Student: The target is a MoaD family protein from a Candidatus Bathyarchaeota archaeon.

Target sequence: MIRIDVNYFSNVRALTGESGSTLELPERSSVRDLLIIVAARYGDELREYLFTDEGGLHSHVVVILNGRGVGVLEGLDTALDDGDRVAILPSIGGG

Starting binder: SPHEPRLSPGARRIARRIARRLVRRYRRTGELPDDEEFDFYEGEAARLLAERRAPDSPFHVVILALILMFEEIGWSP

Backbone model:
């Protein structure tokens, strides 16, 4: 099991009702796996905010992993390691 | 960068100014901004944008500042 520290901001924090949480995931879990667990923890309104009907990430969502947006990494397929820090917040750009 | 907003140069300068203050607070306290700090900086951004007559959203300015703060602090284990 790996432990991931997650922090929620703005509209995301409003939907979770929490500033952050620590989640345990199987080793070799991805950002996608984390977001699925977060969505399951906080309910359908958050799930619909995060994911499109096709299962992709909405363009209005930004995920930061260890200070870097996952968009400059492997996106939702980016691998997680024990002790990683994730932030979930609204996007301001993107076409 | 997919996180870089399409903000005016003036709005970007305001976001960088706010980001520097967020970084200084984080380095001093270890604390990420809470809702009260977010609201405070949104109000400050609104005033500064109005002074410049910039059309940008104060909300977007603060979100960019948050992104810039995370990049600057490295925010890693």
């Amino acid at each position: 099991m790996i432990r991931i520290d997650v922090n929620y901001f703005s509209n995301v924090r409003a939907l979770t009702g929490e500033s952050g949480s620590t989640l345990e995931l199987p080793e070799r879990s991805s950002v996608r796996d984390l977001l699925i667990i977060v969505a399951a923890r906080y309910g359908d309104e958050l799930r619909e905010y995060l994911f499109t009907d096709e299962g992709g990430l909405h363009s209005h969502v930004v995920v930061i992993l260890n200070g870097r947006g996952v968009g400059v990494l492997e996106g939702l397929d980016t691998a997680l390691d024990d002790g990683d820090r994730v932030a979930i917040l609204p996007s301001i750009g993107g076409g | 960068s997919p996180h870089e907003p399409r903000l005016s140069p003036g709005a970007r300068r305001i976001a960088r100014r706010i980001a520097r203050r967020l970084v200084r607070r984080y380095r001093r306290t270890g604390e990420l901004p809470d809702d009260e700090e977010f609201d405070f900086y949104e109000g400050e951004a609104a005033r500064l944008l109005a002074e410049r007559r910039a059309p940008d959203s104060p909300f977007h300015v603060v979100i960019l500042a948050l992104i810039l703060m995370f990049e600057e602090i490295g925010w890693s284990p």

All structures and binding changes here are computed predictions, not measurements.

The first step changes the binder by Asp34Asn, His60Arg and Leu66Tyr. Is predicted binding up, down or flat?

Tutor: Far down, with no reliable placement on the target. Loop residue Asp34 only grazed the target's Arg13, while His60 and Leu66, in helix 4, rested against its Ile92 and Phe9. Larger side chains may fit those nonpolar spots poorly, but no single change can be blamed.

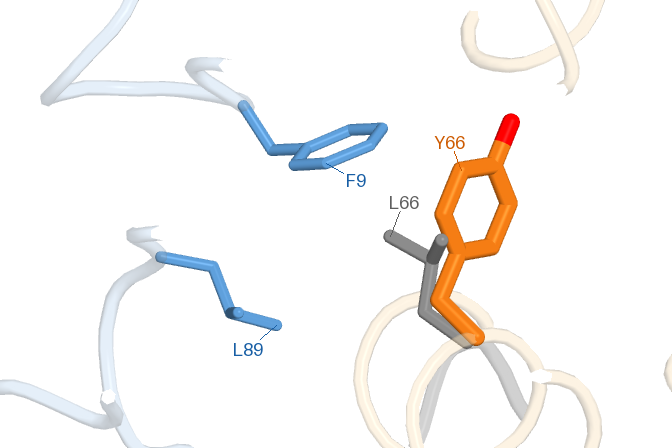
Leu66Tyr near the target's Phe9 and Leu89, with the old side chain gray, the new one orange and target residues blue. In every panel, a dashed line is a polar contact in that particular model; the text goes by what most predictions agree on, which may be fewer bonds.

Student: Does His3Glu reduce the binder's predicted affinity?

Tutor: No, it seems to increase. His3, in helix 1, had no lasting contact. Glutamate hydrogen-bonds to the target's Ser91 and the backbone of Ile92, and lies against Ile92. Its carboxylate probably suits the hydrogen-bond donors exposed on this loop. This variant becomes the parent sequence.

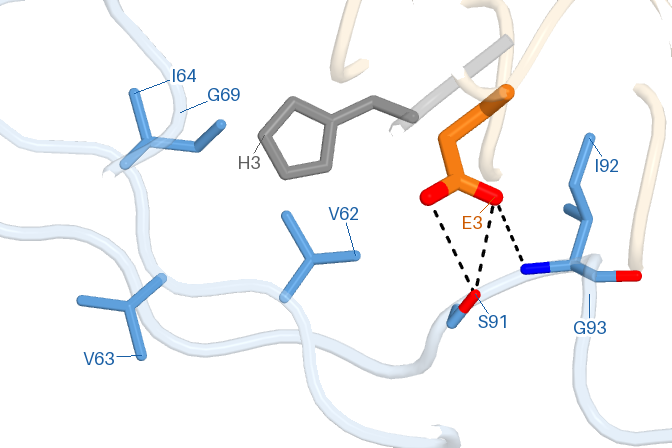
His3Glu with the target's Val62, Ser91, Ile92 and Gly93.

Student: Do Ile63His and Glu71Asp, both in helix 4, improve the modelled affinity?

Tutor: No, it drops sharply. Ile63 sat against the target's Pro90 and Ile92. Histidine keeps those contacts and adds hydrogen bonds to Ser10 and the Pro90 backbone, while Asp71 loses a faint touch on the target's Gly67. The binder shifts, and its Phe38, Phe59 and His60 lose packing. The new hydrogen bonds apparently do not make up for that.

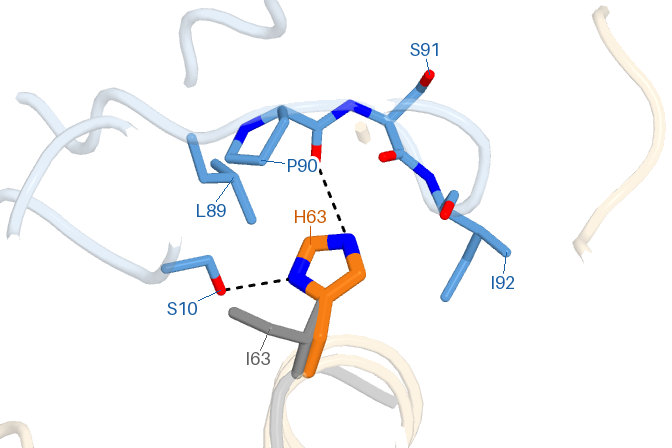
Ile63His near the target's Ser10, Pro90 and Ile92, with the old binder laid onto the new pose.

Student: Is Gly74Ala expected to strengthen the binder's hold?

Tutor: No, predicted binding gets much weaker. Gly74, in the final loop, brushed the target's Asn66 and Gly67, and alanine brushes only Asn66. The binder's Pro77 leaves the target's Gly83, though its Tyr26 gains a hydrogen bond to Arg85. These differences hardly explain the drop; perhaps the loop needs a backbone shape that favors glycine.

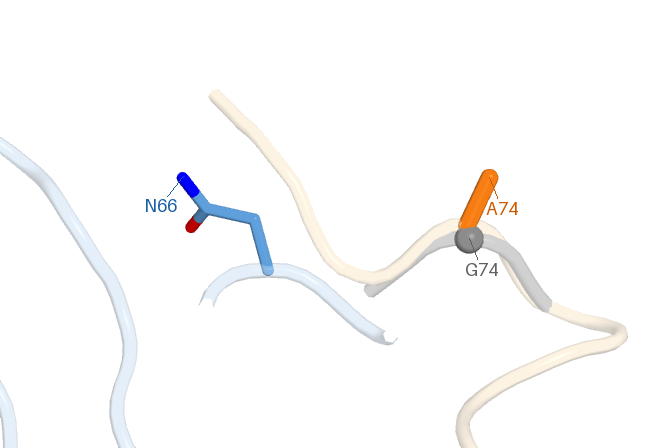
Gly74Ala beside the target's Asn66.

Student: How do the predictions rate Phe70Leu: helps, hurts or neutral?

Tutor: It hurts. From helix 4, Phe70 covered Phe9, Ile64 and Ala87 on the target's strands. The smaller leucine misses Ala87, and the binder's Pro77 comes off Gly83, although its Ile67 gains Leu89. In this setting, leucine may fill the hydrophobic patch less completely.

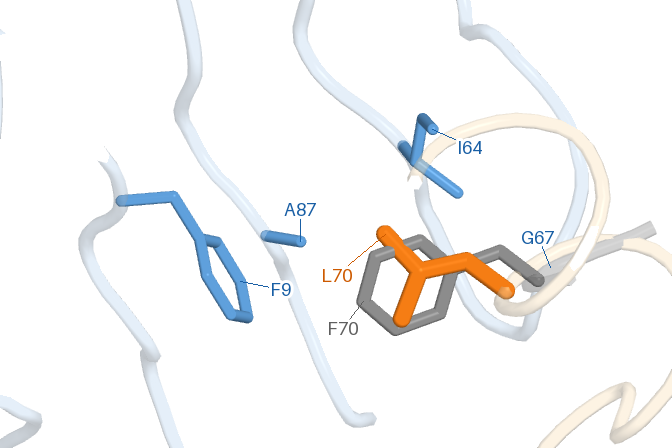
Phe70Leu with the target's Phe9, Ile64, Gly67 and Ala87.

Student: Is it true that Phe59Asn with Phe70Tyr outperforms the parent sequence in predicted binding?

Tutor: No, it falls far short and has no dependable pose. Phe59, also in helix 4, lay against the target's Ser10 and Pro90. Asparagine gives up that broad nonpolar face, while tyrosine brings a hydroxyl toward the hydrophobic patch. Either could be costly.

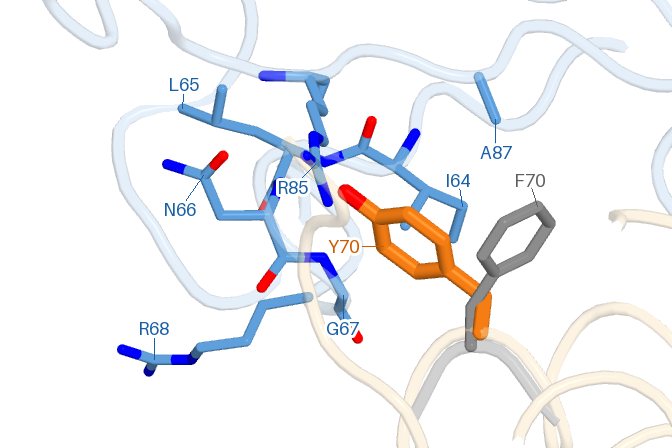
Phe70Tyr laid onto the earlier pose, near the target's Ile64, Asn66, Arg85 and Ala87.

Student: Up, down or flat: predicted binding after Arg6Tyr?

Tutor: Down. Arg6, in helix 1, leaned on the target's Ile92, whereas tyrosine scarcely reaches it. With these neighbors, the rigid ring seems unable to replace the flexible arginine's packing.

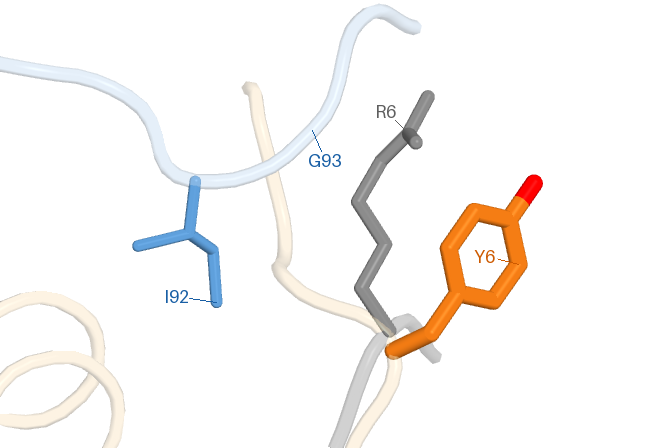
Arg6Tyr beside the target's Ile92 and Gly93.

Student: Does Tyr26Asp lower the computed affinity?

Tutor: Yes, greatly, and the binder finds no convincing position. Tyr26, in helix 2, only skimmed the target's Arg85, so the contacts explain little. Aspartate might seem a natural partner for arginine, but it is short and a poor helix former, and may unsettle the binder's own fold.

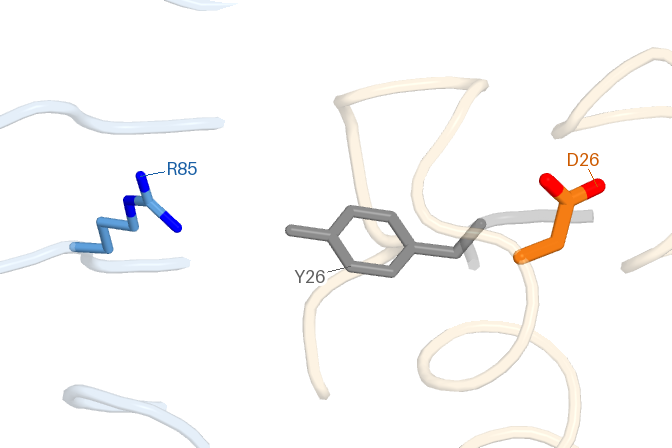
Tyr26Asp laid onto the earlier pose, near the target's Arg85.

Student: Do Phe38Glu, Pro55Gly and Phe70Leu together improve predicted affinity?

Tutor: Yes, it improves. Phe38, in helix 3, simply rested on the target's Ser10. Glutamate keeps that contact, hydrogen-bonds to Ser10's side chain and backbone, and forms a salt bridge with Arg13. Loop position 55 has no regular contact before or after. Leu70 now reaches the target's Phe9, Ile64, Ala87 and Leu89, while the binder's Leu66, Trp75 and Ser76 shed some packing.

Since Phe70Leu alone was unfavorable, Glu38 is a plausible source of the gain, but this step does not isolate it. All three changes enter the parent sequence.

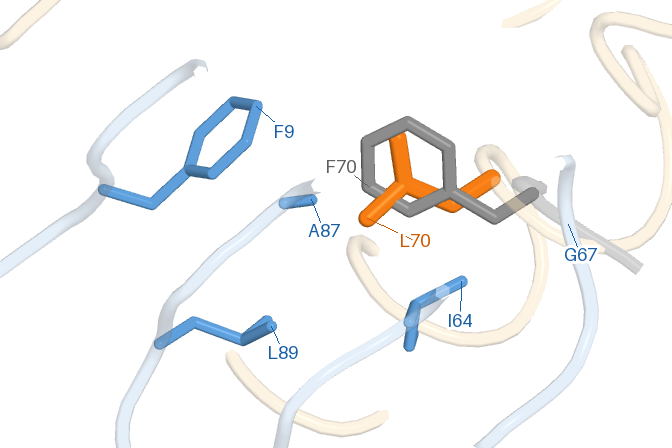
Phe70Leu with the target's Phe9, Ile64, Ala87 and Leu89.

Student: Does Glu38Gln tighten the modelled hold on the target?

Tutor: No, predicted binding weakens. Glutamine keeps a hydrogen bond to the target's Ser10 but loses the backbone bond, the packing there and the Arg13 salt bridge. The binder's Phe59 also slips off Pro90, while its Ile67 picks up Leu89. Glutamine is nearly glutamate's size, so the negative charge probably matters.

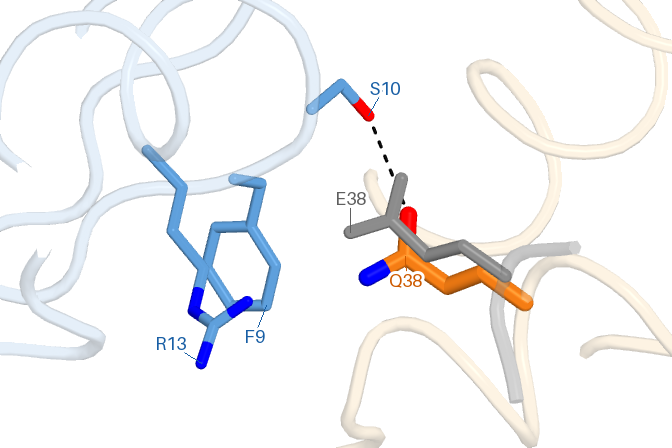
Glu38Gln with the target's Phe9, Ser10 and Arg13.

Student: Are Asp35Tyr and Glu38Asp, together in helix 3, predicted to help, hurt or be neutral?

Tutor: They hurt badly, leaving no trustworthy pose. Both original residues formed salt bridges with the target's Arg13. Tyrosine removes one charge, and aspartate holds the other on a shorter arm that may not span Ser10 and Arg13. Their effects cannot be separated here.

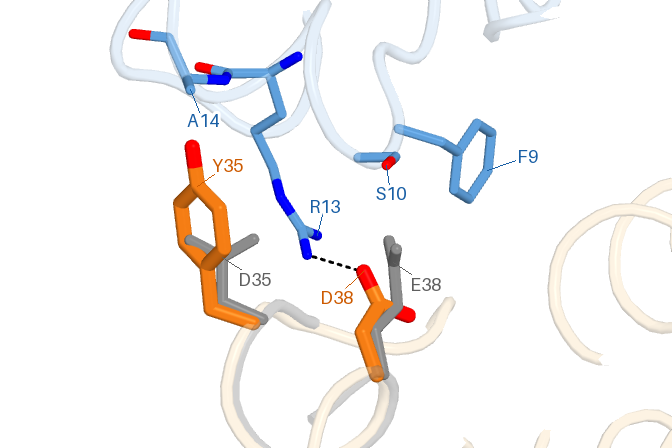
Glu38Asp and Asp35Tyr near the target's Phe9, Ser10, Arg13 and Ala14.

Student: Does the variant with Leu32Phe and Leu70Phe beat the parent sequence in computed binding?

Tutor: No, it does far worse. Phe32, in a loop, meets the target's Asn7 and Phe9 as leucine did. Phe70 keeps Phe9, Ile64 and Ala87 but loses Leu89, which the binder's Leu66 picks up. So similar a set of contacts does not account for the fall. Two added rings may crowd the target's Phe9, though Phe70 worked earlier alongside Leu32.

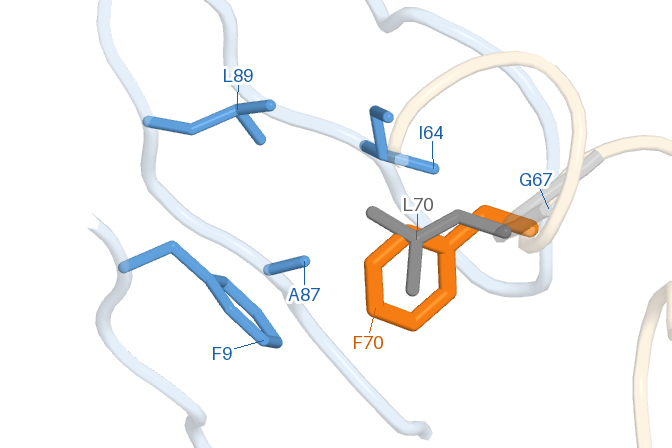
Leu70Phe with the target's Phe9, Ile64, Ala87 and Leu89.

Student: Which way does predicted binding go after Pro33Phe, Glu38Ala and Leu66Ala?

Tutor: Steeply down, with the placement left uncertain. The backbone of loop residue Pro33 hydrogen-bonded to the target's Arg13, and replacing proline may loosen that loop. The alanines cannot reproduce Glu38's polar bonds and offer much less than Leu66 to the target's Phe9. Any of these could contribute.

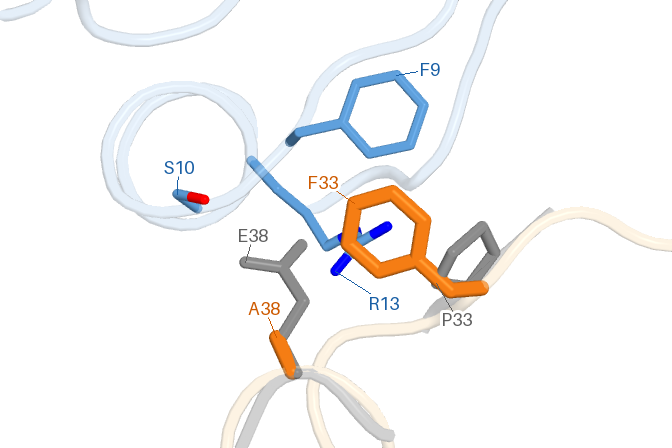
Glu38Ala and Pro33Phe laid onto the earlier pose, near the target's Phe9, Ser10 and Arg13.

Student: Do Glu4Arg, Ile63Asp and Glu71Asp reduce the expected affinity?

Tutor: Yes, it seems to fall a long way, and no clear binding pose emerges. Glu4, in helix 1, lay against the target's Gly93, and Glu71 hardly met Gly67. Asp63 would put a charge where isoleucine covered the nonpolar Pro90 and Ile92. That is a likely problem, but both replacements of Ile63 came with Glu71Asp, so its role is unproven.

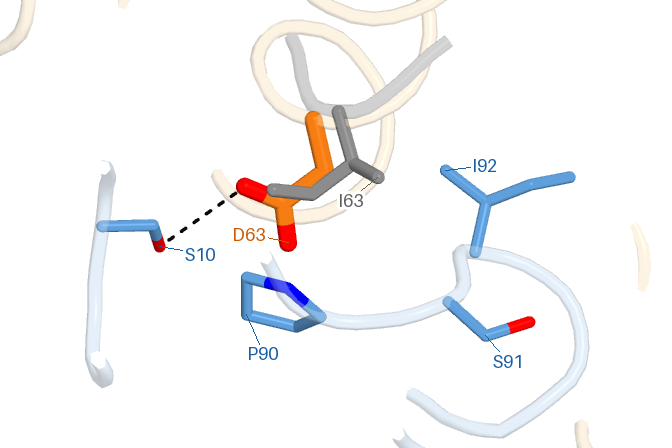
Ile63Asp near the target's Ser10, Pro90, Ser91 and Ile92.

Student: Do Pro5Lys and Arg6Tyr improve affinity in the predictions?

Tutor: Yes, they do. In the current parent sequence, Pro5 only grazes the target's Ile92 and Arg6 has no stable contact. Lys5 makes none either, but Tyr6 settles against Ile92 and Gly93. The binder's Glu3 gains packing on Val62 and Ser91 and a hydrogen bond to the Ile92 backbone, while its Leu70 loses Leu89.

Arg6Tyr alone was unfavorable earlier. Removing the neighboring proline may let the ring find its place, although the parent sequence has also changed since then. Both changes are carried forward.

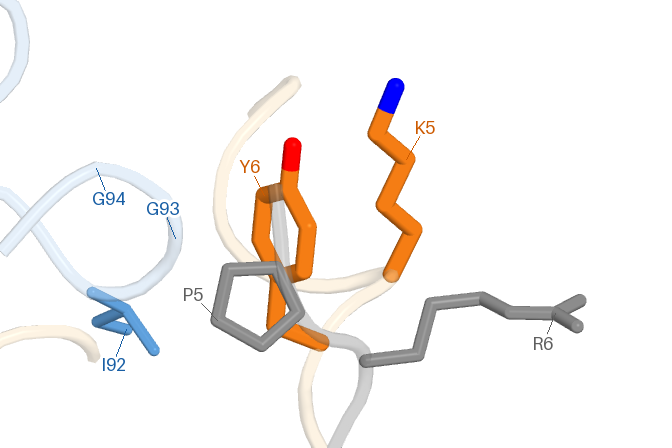
Arg6Tyr and Pro5Lys with the target's Ile92, Gly93 and Gly94.

Student: Does Asp35Glu strengthen predicted binding?

Tutor: No, it stays roughly where it was. Asp35 packed against the target's Arg13 and formed a salt bridge with it, while the longer glutamate makes only glancing contact. That bridge may be dispensable while Glu38 is available to Arg13. The parent sequence keeps Asp35.

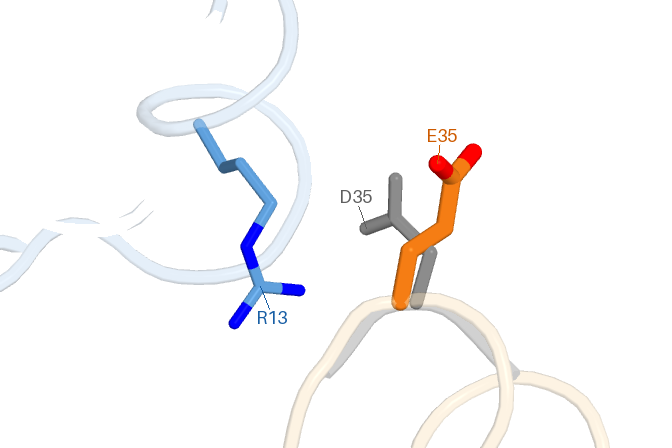
Asp35Glu beside the target's Arg13.

Student: Which design comes out best overall?

Tutor: The one carrying His3Glu, Pro5Lys, Arg6Tyr, Phe38Glu, Pro55Gly and Phe70Leu. It is predicted to bind far better than the start, with a confidently modelled interface.

Final binder: SPEEKYLSPGARRIARRIARRLVRRYRRTGELPDDEEEDFYEGEAARLLAERRAGDSPFHVVILALILMLEEIGWSP

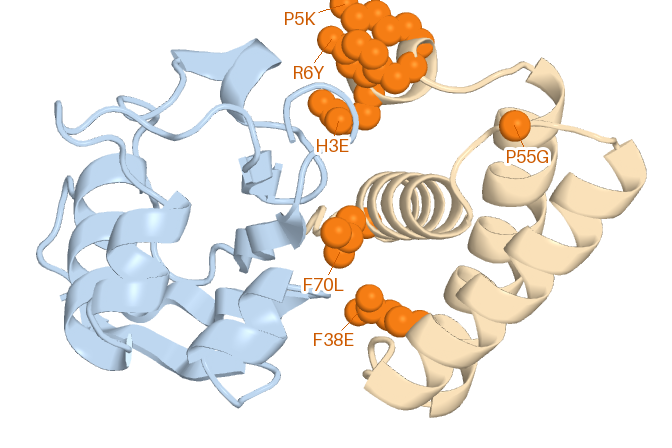
The whole final complex, with the target pale blue, the binder pale orange and side chains that differ from the start as orange spheres.

Student: What does this target want from a binder?

Tutor: The predictions favor a nonpolar center with well-placed acids around it. The binder's Leu32, Leu66 and Leu70 cover the target's Phe9, with Leu70 extending to Ile64 and Ala87, and Ile67 meeting Leu89. Its Phe59, His60 and Ile63 lie along the target's Pro90 and Ile92, and its Trp75 rests on Asn66 and Arg85.

At binder position 38, they favor glutamate, which engages both Ser10 and Arg13 of the target, supported by Asp35, where glutamate is tolerated, and the Pro33 backbone. At position 3, they favor glutamate for hydrogen bonds to the backbone of the target's C-terminal loop. Tyr6 and Leu70 are favored only in context, since each lost when introduced alone.

The predictions argue against neutralizing Glu38 or introducing Gly74Ala or Tyr26Asp, even though those last two positions hardly touch the target. More tentatively, since the changes came in groups, they discourage polar side chains at binder positions 59 and 63 and extra bulk around the target's Phe9.